# Reading substitutions in a minibinder for an Rrf2 family regulator

The target is an Rrf2 family transcriptional regulator from Desulfovibrionales.

Target sequence: MRISTTTHYASRLLLDLALNAHQAPIPASRLSGNTGIPIKFVEKIIRPLKAAGMVKSVRGALGGHYLGCRPEEVTLGSVVRLMDGGIRLAQCAADDVNCNKCHDCRTRAVWRGVTETLERELDSITLADMMGESRPGCWHMRSTGTEG

Starting minibinder: GEREAKREILQILEELQKIVEAEPDPIKAIEIARRVFSSKEFQRYLSLVDMERLKEFVRIVVEEGFNGLTDAQAKNFIKKMIEAYIKEIKKLLQ

Computed backbone of the complex, before any changes:
């Protein structure tokens, strides 16, 4: 199981906007350079973030992007829901229609329960939390971890 | 006309740039910019020019604010954009 590439990119773009908010507005080329995300994907991912109000923009050669809401108001769970429609650990738990094997399926209930637990954990992690834990490669599981 | 309105806007932006840069309190700096941009005089000059991006920026400062930025970050945003529009207007007037 892993977070989709689109959700991962959206999280990295939001984090870059938060960490560099003192330099707002930030052009897409600078977001691309800072994150390593190709420029065409930066613009593609920014669109749904703007529609959700997480990002705002000013137009023109001197313009760029900036956070549309406070970092403590954006959760990792909200980004997953926006970009992927939620967590899908098992197809029958996420989209339970017309599956003959699922009408009394105890494994569906287990998968749904685990999914709900993961979503609650992701909803406890804000963009502001990620700003405090932004070390490469070591924050993922520990920042969602047991100690709080 | 339009050229004279651009000259007046330029003068106002250059004065505002100095005031905002000198004001250490970002809340006061933002409020000064908001009051200048919402003034009848500035709005009259703004209505006489074809500068849609400047009009959009002014509306953001006056009407929307910067919900995702701290006051210090918003002050820097405003300073950066004022500097950019001063340069743009000088180019248009040459």
């Amino acid at each position: 199981m892993r977070i989709s590439t689109t959700t991962h990119y959206a999280s990295r773009l939001l984090l870059d906007l938060a960490l560099n908010a003192h330099q707002a507005p930030i052009p897409a080329s600078r977001l691309s350079g800072n994150t390593g995300i190709p420029i065409k994907f930066v613009e593609k991912i920014i669109r749904p973030l703007k529609a959700a109000g997480m990002v705002k923009s000013v137009r023109g050669a001197l313009g760029g992007h900036y956070l549309g809401c406070r970092p403590e108001e954006v959760t990792l769970g909200s980004v997953v829901r926006l970009m992927d429609g939620g967590i899908r650990l098992a197809q029958c738990a996420a989209d339970d229609v017309n599956c003959n094997k699922c009408h009394d399926c105890r494994t569906r209930a287990v998968w749904r329960g685990v999914t709900e637990t993961l979503e609650r954990e992701l909803d406890s992690i804000t963009l502001a939390d990620m700003m405090g834990e932004s070390r490469p490669g070591c924050w993922h599981m520990r920042s969602t971890g047991t100690e709080g | 006309g339009e050229r004279e309105a651009k000259r007046e806007i330029l003068q106002i932006l250059e004065e505002l740039q100095k005031i905002v840069e000198a004001e250490p309190d970002p809340i006061k700096a933002i409020e000064i910019a908001r009051r200048v941009f919402s003034s009848k005089e500035f709005q009259r000059y703004l209505s006489l020019v074809d500068m849609e991006r400047l009009k959009e920026f002014v509306r953001i400062v006056v009407e929307e604010g910067f919900n995702g930025l701290t006051d210090a970050q918003a002050k820097n945003f405003i300073k950066k954009m004022i500097e950019a529009y001063i340069k743009e207007i000088k180019k248009l007037l040459q």

All structures and binding effects here are predicted by computation rather than measured in a laboratory.

## Step 1: R53E, F77E and L93I

Each step alters the template, the best design so far, initially the starting minibinder. Its Arg53 rests on target Gly60, its Phe77 on target Ala24, Pro25, Val58 and Tyr66, and its Leu93 has no consistent contact. What is the verdict on these substitutions?

Result: Strongly detrimental to predicted binding, with no reliable placement on the target. A charge among Phe77's largely nonpolar partners is a plausible cause, but the three effects cannot be separated.

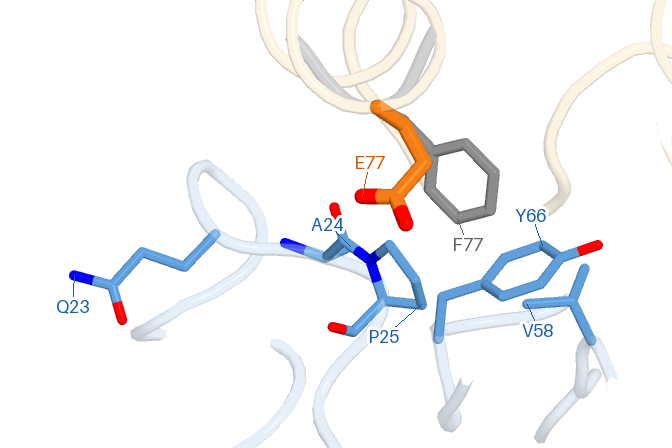
F77E overlaid on the template near target Ala24, Pro25, Val58 and Tyr66, with the old side chain gray, the new one orange and target residues blue. Here and below, any dashes link polar atoms that lie close in one sampled model; only those that persist from model to model count as bonds in the text.

## Step 2: I60W

Ile60, in binder helix 4, grazes target Val58 and Tyr66. Is it true that tryptophan would leave binding unaffected?

Result: No, predicted binding drops sharply, and the complex becomes uncertain. The double ring probably needs more room than this site offers.

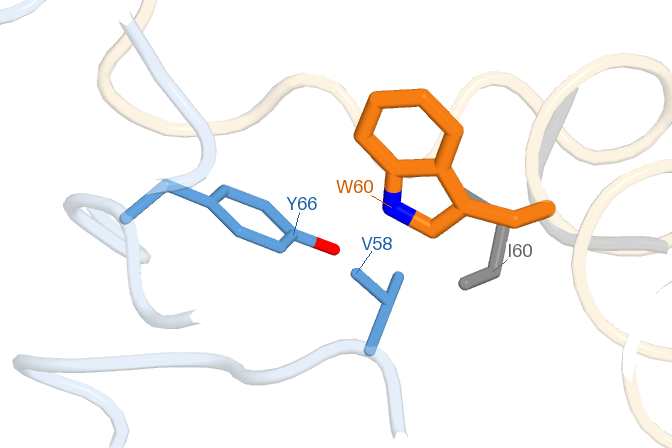
I60W overlaid on the template beside target Val58 and Tyr66.

## Step 3: F77L

Phe77, in binder helix 5, lies against target Ala24, Pro25, Val58 and Tyr66. Up, down or flat: where does leucine take binding?

Result: Far down in the prediction, with no dependable binding mode. Leucine is also hydrophobic, so the ring's reach and flat shape likely matter.

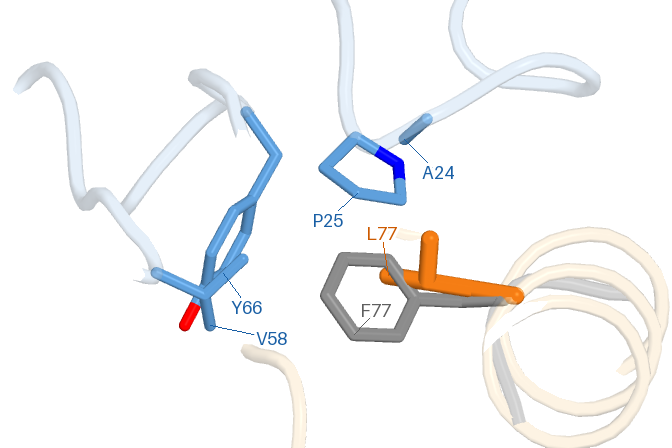
F77L overlaid on the template among target Ala24, Pro25, Val58 and Tyr66.

## Step 4: Q73Y

Gln73, in binder helix 5, meets target loop residues Ala21 and His22. Is binding preserved, improved or reduced with tyrosine?

Result: Predicted binding is greatly reduced, and the binder's position is unclear. A rigid ring may fit this loop less easily than flexible glutamine.

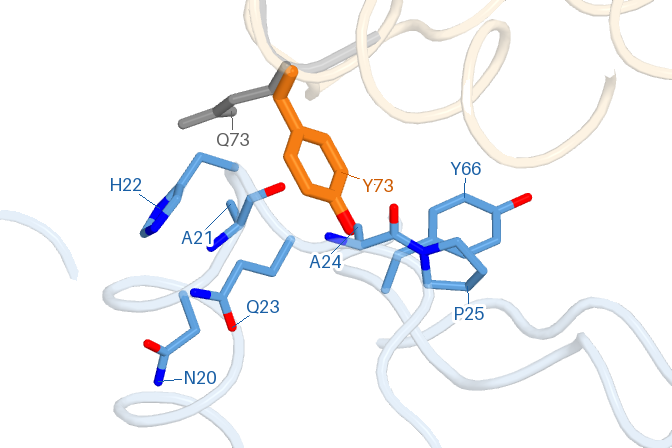
Q73Y overlaid on the template near target Ala21 and His22.

## Step 5: N67L, L69F and E88L

In a binder loop, Asn67 brushes target Gly68, Cys69 and Arg70, while Leu69 rests on target Ala24. Glu88, in binder helix 5, skims target Leu62. What is the verdict on this hydrophobic trio?

Result: Highly detrimental, as computed. Extra bulk may crowd the loop, but there is no trustworthy structure, and no single substitution can be blamed.

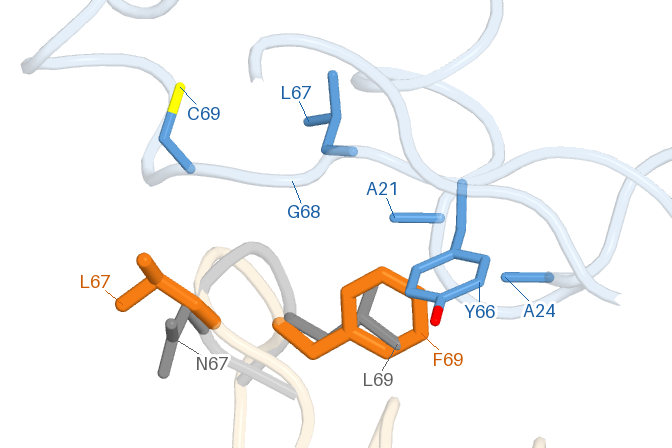
N67L and L69F overlaid on the template near target Ala24, Tyr66, Gly68 and Cys69.

## Step 6: F77W

This substitution enlarges the binder ring facing target Ala24, Pro25, Val58 and Tyr66. Would binding be unaffected?

Result: No, modelled binding falls steeply, and no convincing complex forms. Together with F77L, this suggests a site closely matched to phenylalanine's size.

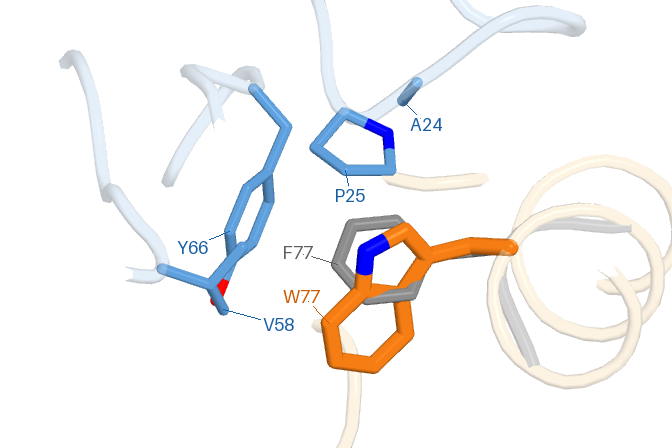
F77W overlaid on the template among target Ala24, Pro25, Val58 and Tyr66.

## Step 7: E64D, F77L and K80R

Glu64, in binder helix 4, forms a salt bridge with target Lys56. Binder Phe77 covers the patch around target Pro25, and binder Lys80 hydrogen-bonds to the backbone of target Gln23. Does binding go up, go down or stay flat?

Result: It is predicted to go far down, with no settled placement. F77L does this alone, so the step says little about the other two substitutions.

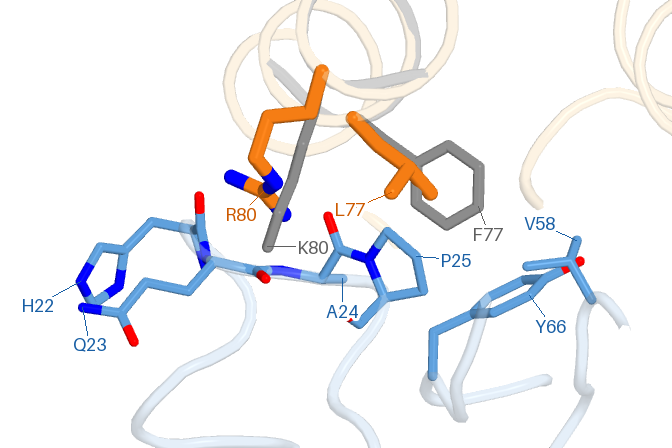
F77L and K80R overlaid on the template near target Gln23, Ala24, Pro25 and Tyr66.

## Step 8: E56Q

Glu56, in binder helix 4, makes a salt bridge with target Arg59. Is binding preserved, improved or reduced without that charge?

Result: Predicted binding is roughly preserved, and the template stays. Gln56 hydrogen-bonds to the backbone of target Ser57 and Arg59 and touches target Val58. Binder Arg53 also settles against target Arg59, and binder Ile60 against target Val58. These gains may offset the lost salt bridge.

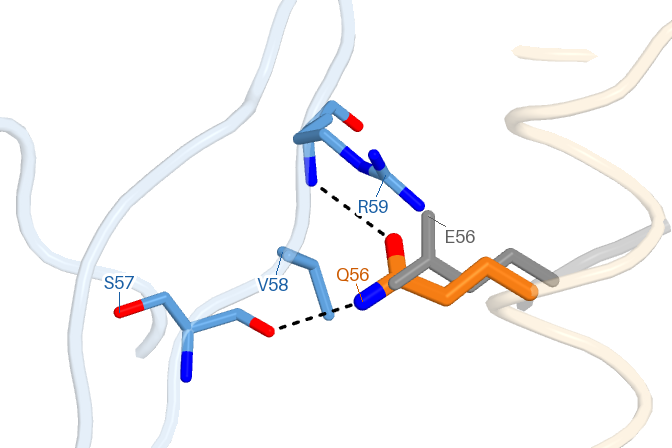
E56Q beside target Ser57, Val58 and Arg59.

## Step 9: R53L

Arg53, in binder helix 4, leans on target loop residue Gly60. What is the verdict on leucine?

Result: Very detrimental to expected binding, leaving no clear docking position. A nonpolar side chain may be ill suited to the loop's polar backbone.

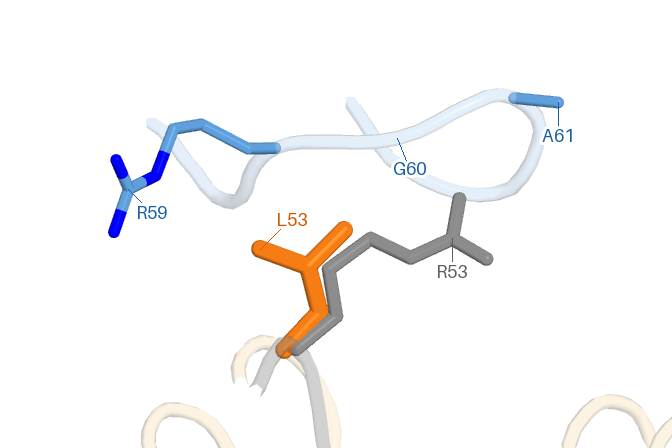
R53L overlaid on the template near target Arg59, Gly60 and Ala61.

## Step 10: R53M

Methionine keeps much of binder Arg53's length and flexibility beside target Gly60. Is it true that binding would be unaffected?

Result: No, computed binding drops heavily, and the arrangement is again unreliable. A long, flexible chain apparently cannot stand in for a charged one here.

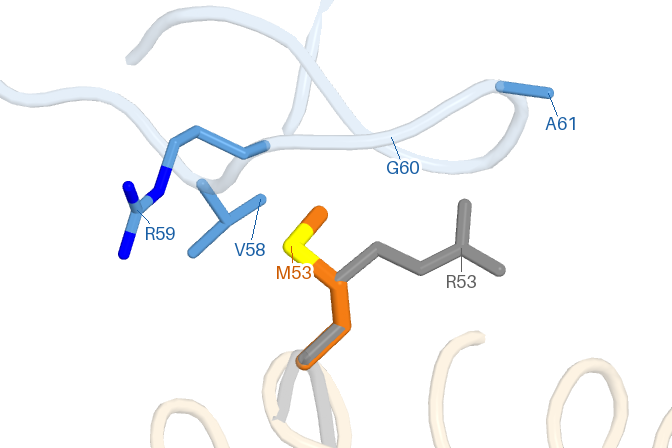
R53M overlaid on the template near target Arg59, Gly60 and Ala61.

## Step 11: L69A

Binder loop residue Leu69 sits against target Ala24. Up, down or flat: how does trimming it affect binding?

Result: Down by a wide predicted margin, with no well-defined complex. Alanine is probably too short to maintain the hydrophobic contact.

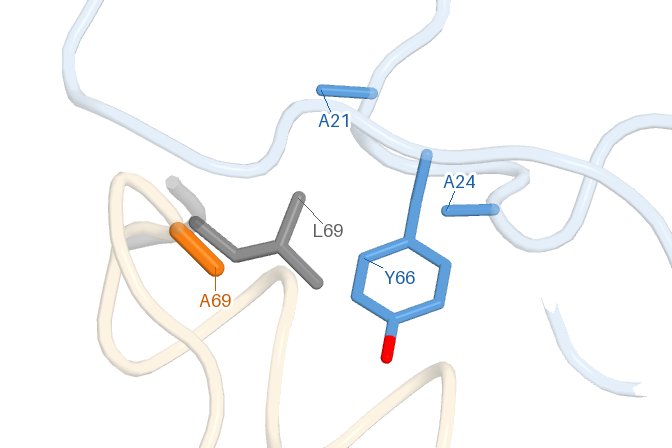
L69A overlaid on the template near target Ala21, Ala24 and Tyr66.

## Step 12: G68L

Gly68, in the same binder loop, lightly touches the target from Leu67 to Pro71. Is binding preserved, improved or reduced with leucine?

Result: Severely reduced in the prediction, without a credible placement. A side chain may collide with the target or disfavor a bend that glycine allows.

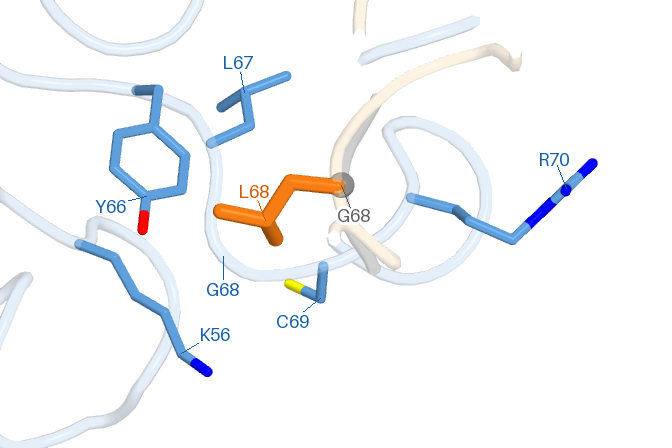
Binder G68L overlaid on the template near target Leu67, Gly68, Cys69 and Arg70.

## Step 13: R53D

The template is still the starting design, whose Arg53 contacts target Gly60. What is the verdict on aspartate?

Result: Strongly beneficial to predicted binding, and this variant becomes the template. Asp53 lies against both target Arg59 and Gly60. Binder Glu56 gains packing against target Arg59, and binder Phe66 against target Tyr66.

A short, negative side chain likely suits target Arg59 better than another positive one. Merely removing the charge, as leucine and methionine do, seems insufficient. Glutamate appears only alongside other substitutions in step 1, so its own effect is unknown.

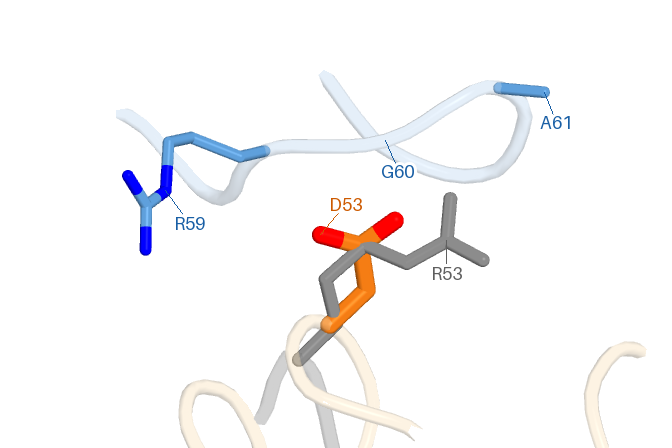
R53D beside target Arg59, Gly60 and Ala61.

## Step 14: Q11K, N67P and K80R

Gln11, in binder helix 1, has no lasting target contact. Binder Asn67 grazes target Gly68, Cys69 and Arg70, and binder Lys80 hydrogen-bonds to the backbone of target Gln23. Would these substitutions leave binding unaffected?

Result: No, predicted binding rises, and all three join the template. Lys11 still lacks a steady contact, and Pro67 keeps the same light touch. Arg80 hydrogen-bonds to the backbone of target Gln23 and Ala24 and rests against the former, though it nears the like charge of target Arg30. Arginine's extra hydrogen-bond donors may help, and proline may stiffen the loop, but neither effect is isolated.

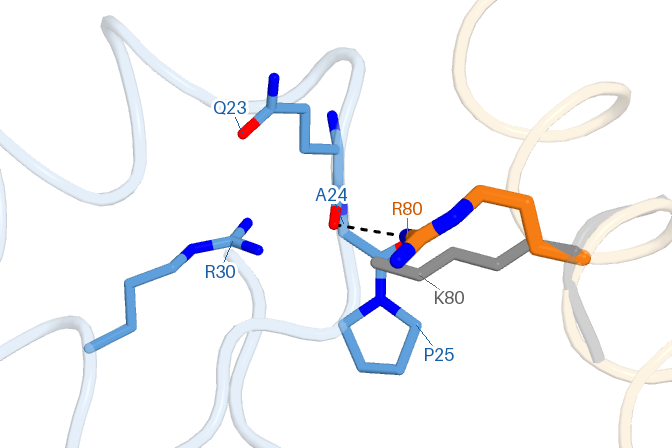
K80R near target Gln23, Ala24, Pro25 and Arg30.

## Step 15: M81G

Met81, in binder helix 5, presses against target Pro25, Val58 and Leu62. Up, down or flat: what does removing its side chain do to binding?

Result: Up, as predicted, and M81G is carried forward. Gly81 only skims target Leu62, but binder Arg80 now packs there and moves clear of target Arg30. Binder Ala84 shifts from target Leu62 to Ala61, whose backbone gains a hydrogen bond from binder Tyr85. Binder Phe66 loses its packing against target Tyr66. Removing bulk probably lets the helix settle more favorably, despite glycine's usual cost to helix stability.

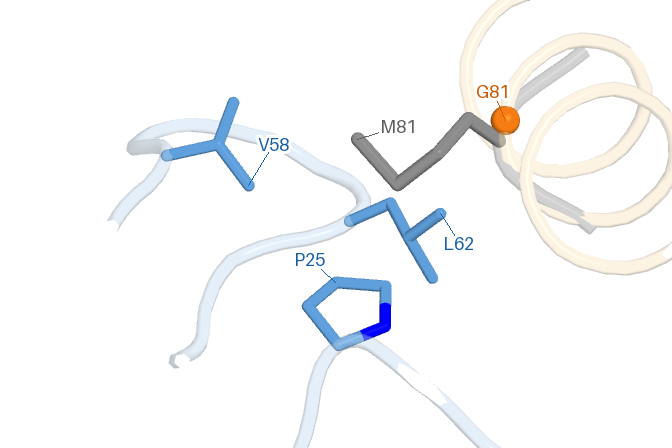
M81G near target Pro25, Val58 and Leu62.

## Step 16: Y85W

Tyr85, in binder helix 5, touches target Ala61 and hydrogen-bonds to its backbone. Is binding preserved, improved or reduced with tryptophan?

Result: Modelled binding is about preserved, so the template keeps tyrosine. Trp85 loses the hydrogen bond but covers target Gly60 and Ala61. Binder Ala84 regains target Leu62, while binder Arg80 packs against target Gln23 and nears target Arg30 again. The gains and losses plausibly cancel.

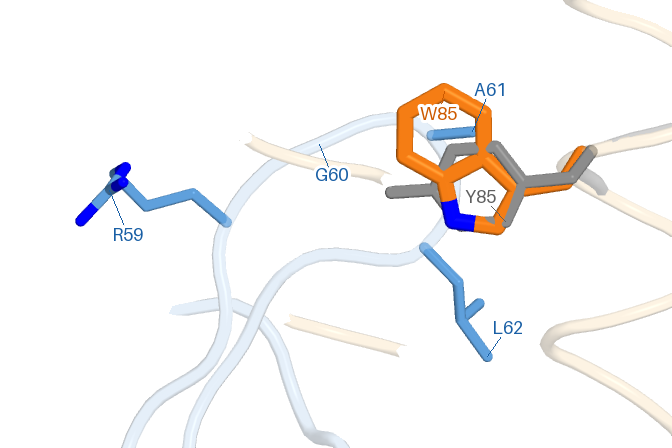
Y85W beside target Gly60, Ala61 and Leu62.

## What this target wants from a binder

The best design carries Q11K, R53D, N67P, K80R and M81G. It is predicted to bind far better than the start, with a confidently modelled interface.

Final sequence: GEREAKREILKILEELQKIVEAEPDPIKAIEIARRVFSSKEFQRYLSLVDMEDLKEFVRIVVEEGFPGLTDAQAKNFIKRGIEAYIKEIKKLLQ

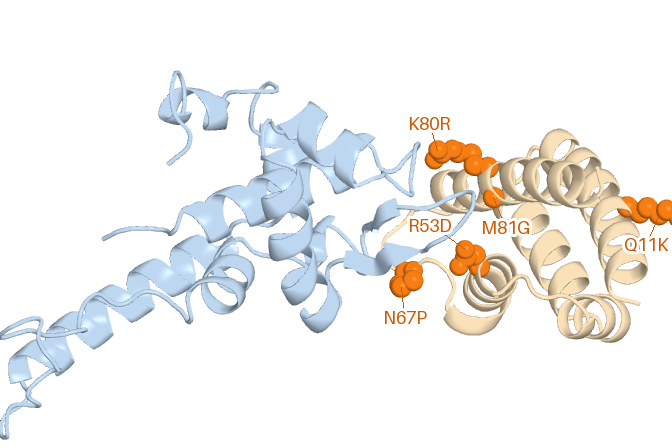
The final complex, with the target pale blue, the binder pale orange and side chains that differ from the start as orange spheres.

The predictions favor phenylalanine at binder position 77, against target Ala24, Pro25 and Tyr66. Around it, they favor keeping the medium-sized hydrophobic Ile60 and Leu69 against target Val58 and Ala24 respectively, and the flexible Gln73 against target Ala21.

Polar side chains engage the target's loops. Binder Asp53, beside target Arg59 and Gly60, gives the largest predicted gain. Binder Asn76 hydrogen-bonds to the target backbone at His22, binder Arg80 at Gln23 and Ala24, and binder Tyr85 at Ala61. Glycine is favored over methionine at binder position 81, while glutamine at 56 and tryptophan at 85 appear tolerated.

On the binder, the predictions argue against leucine or tryptophan at 77, large rings at 60 or 73, nonpolar side chains at 53, shortening Leu69 and adding bulk at Gly68.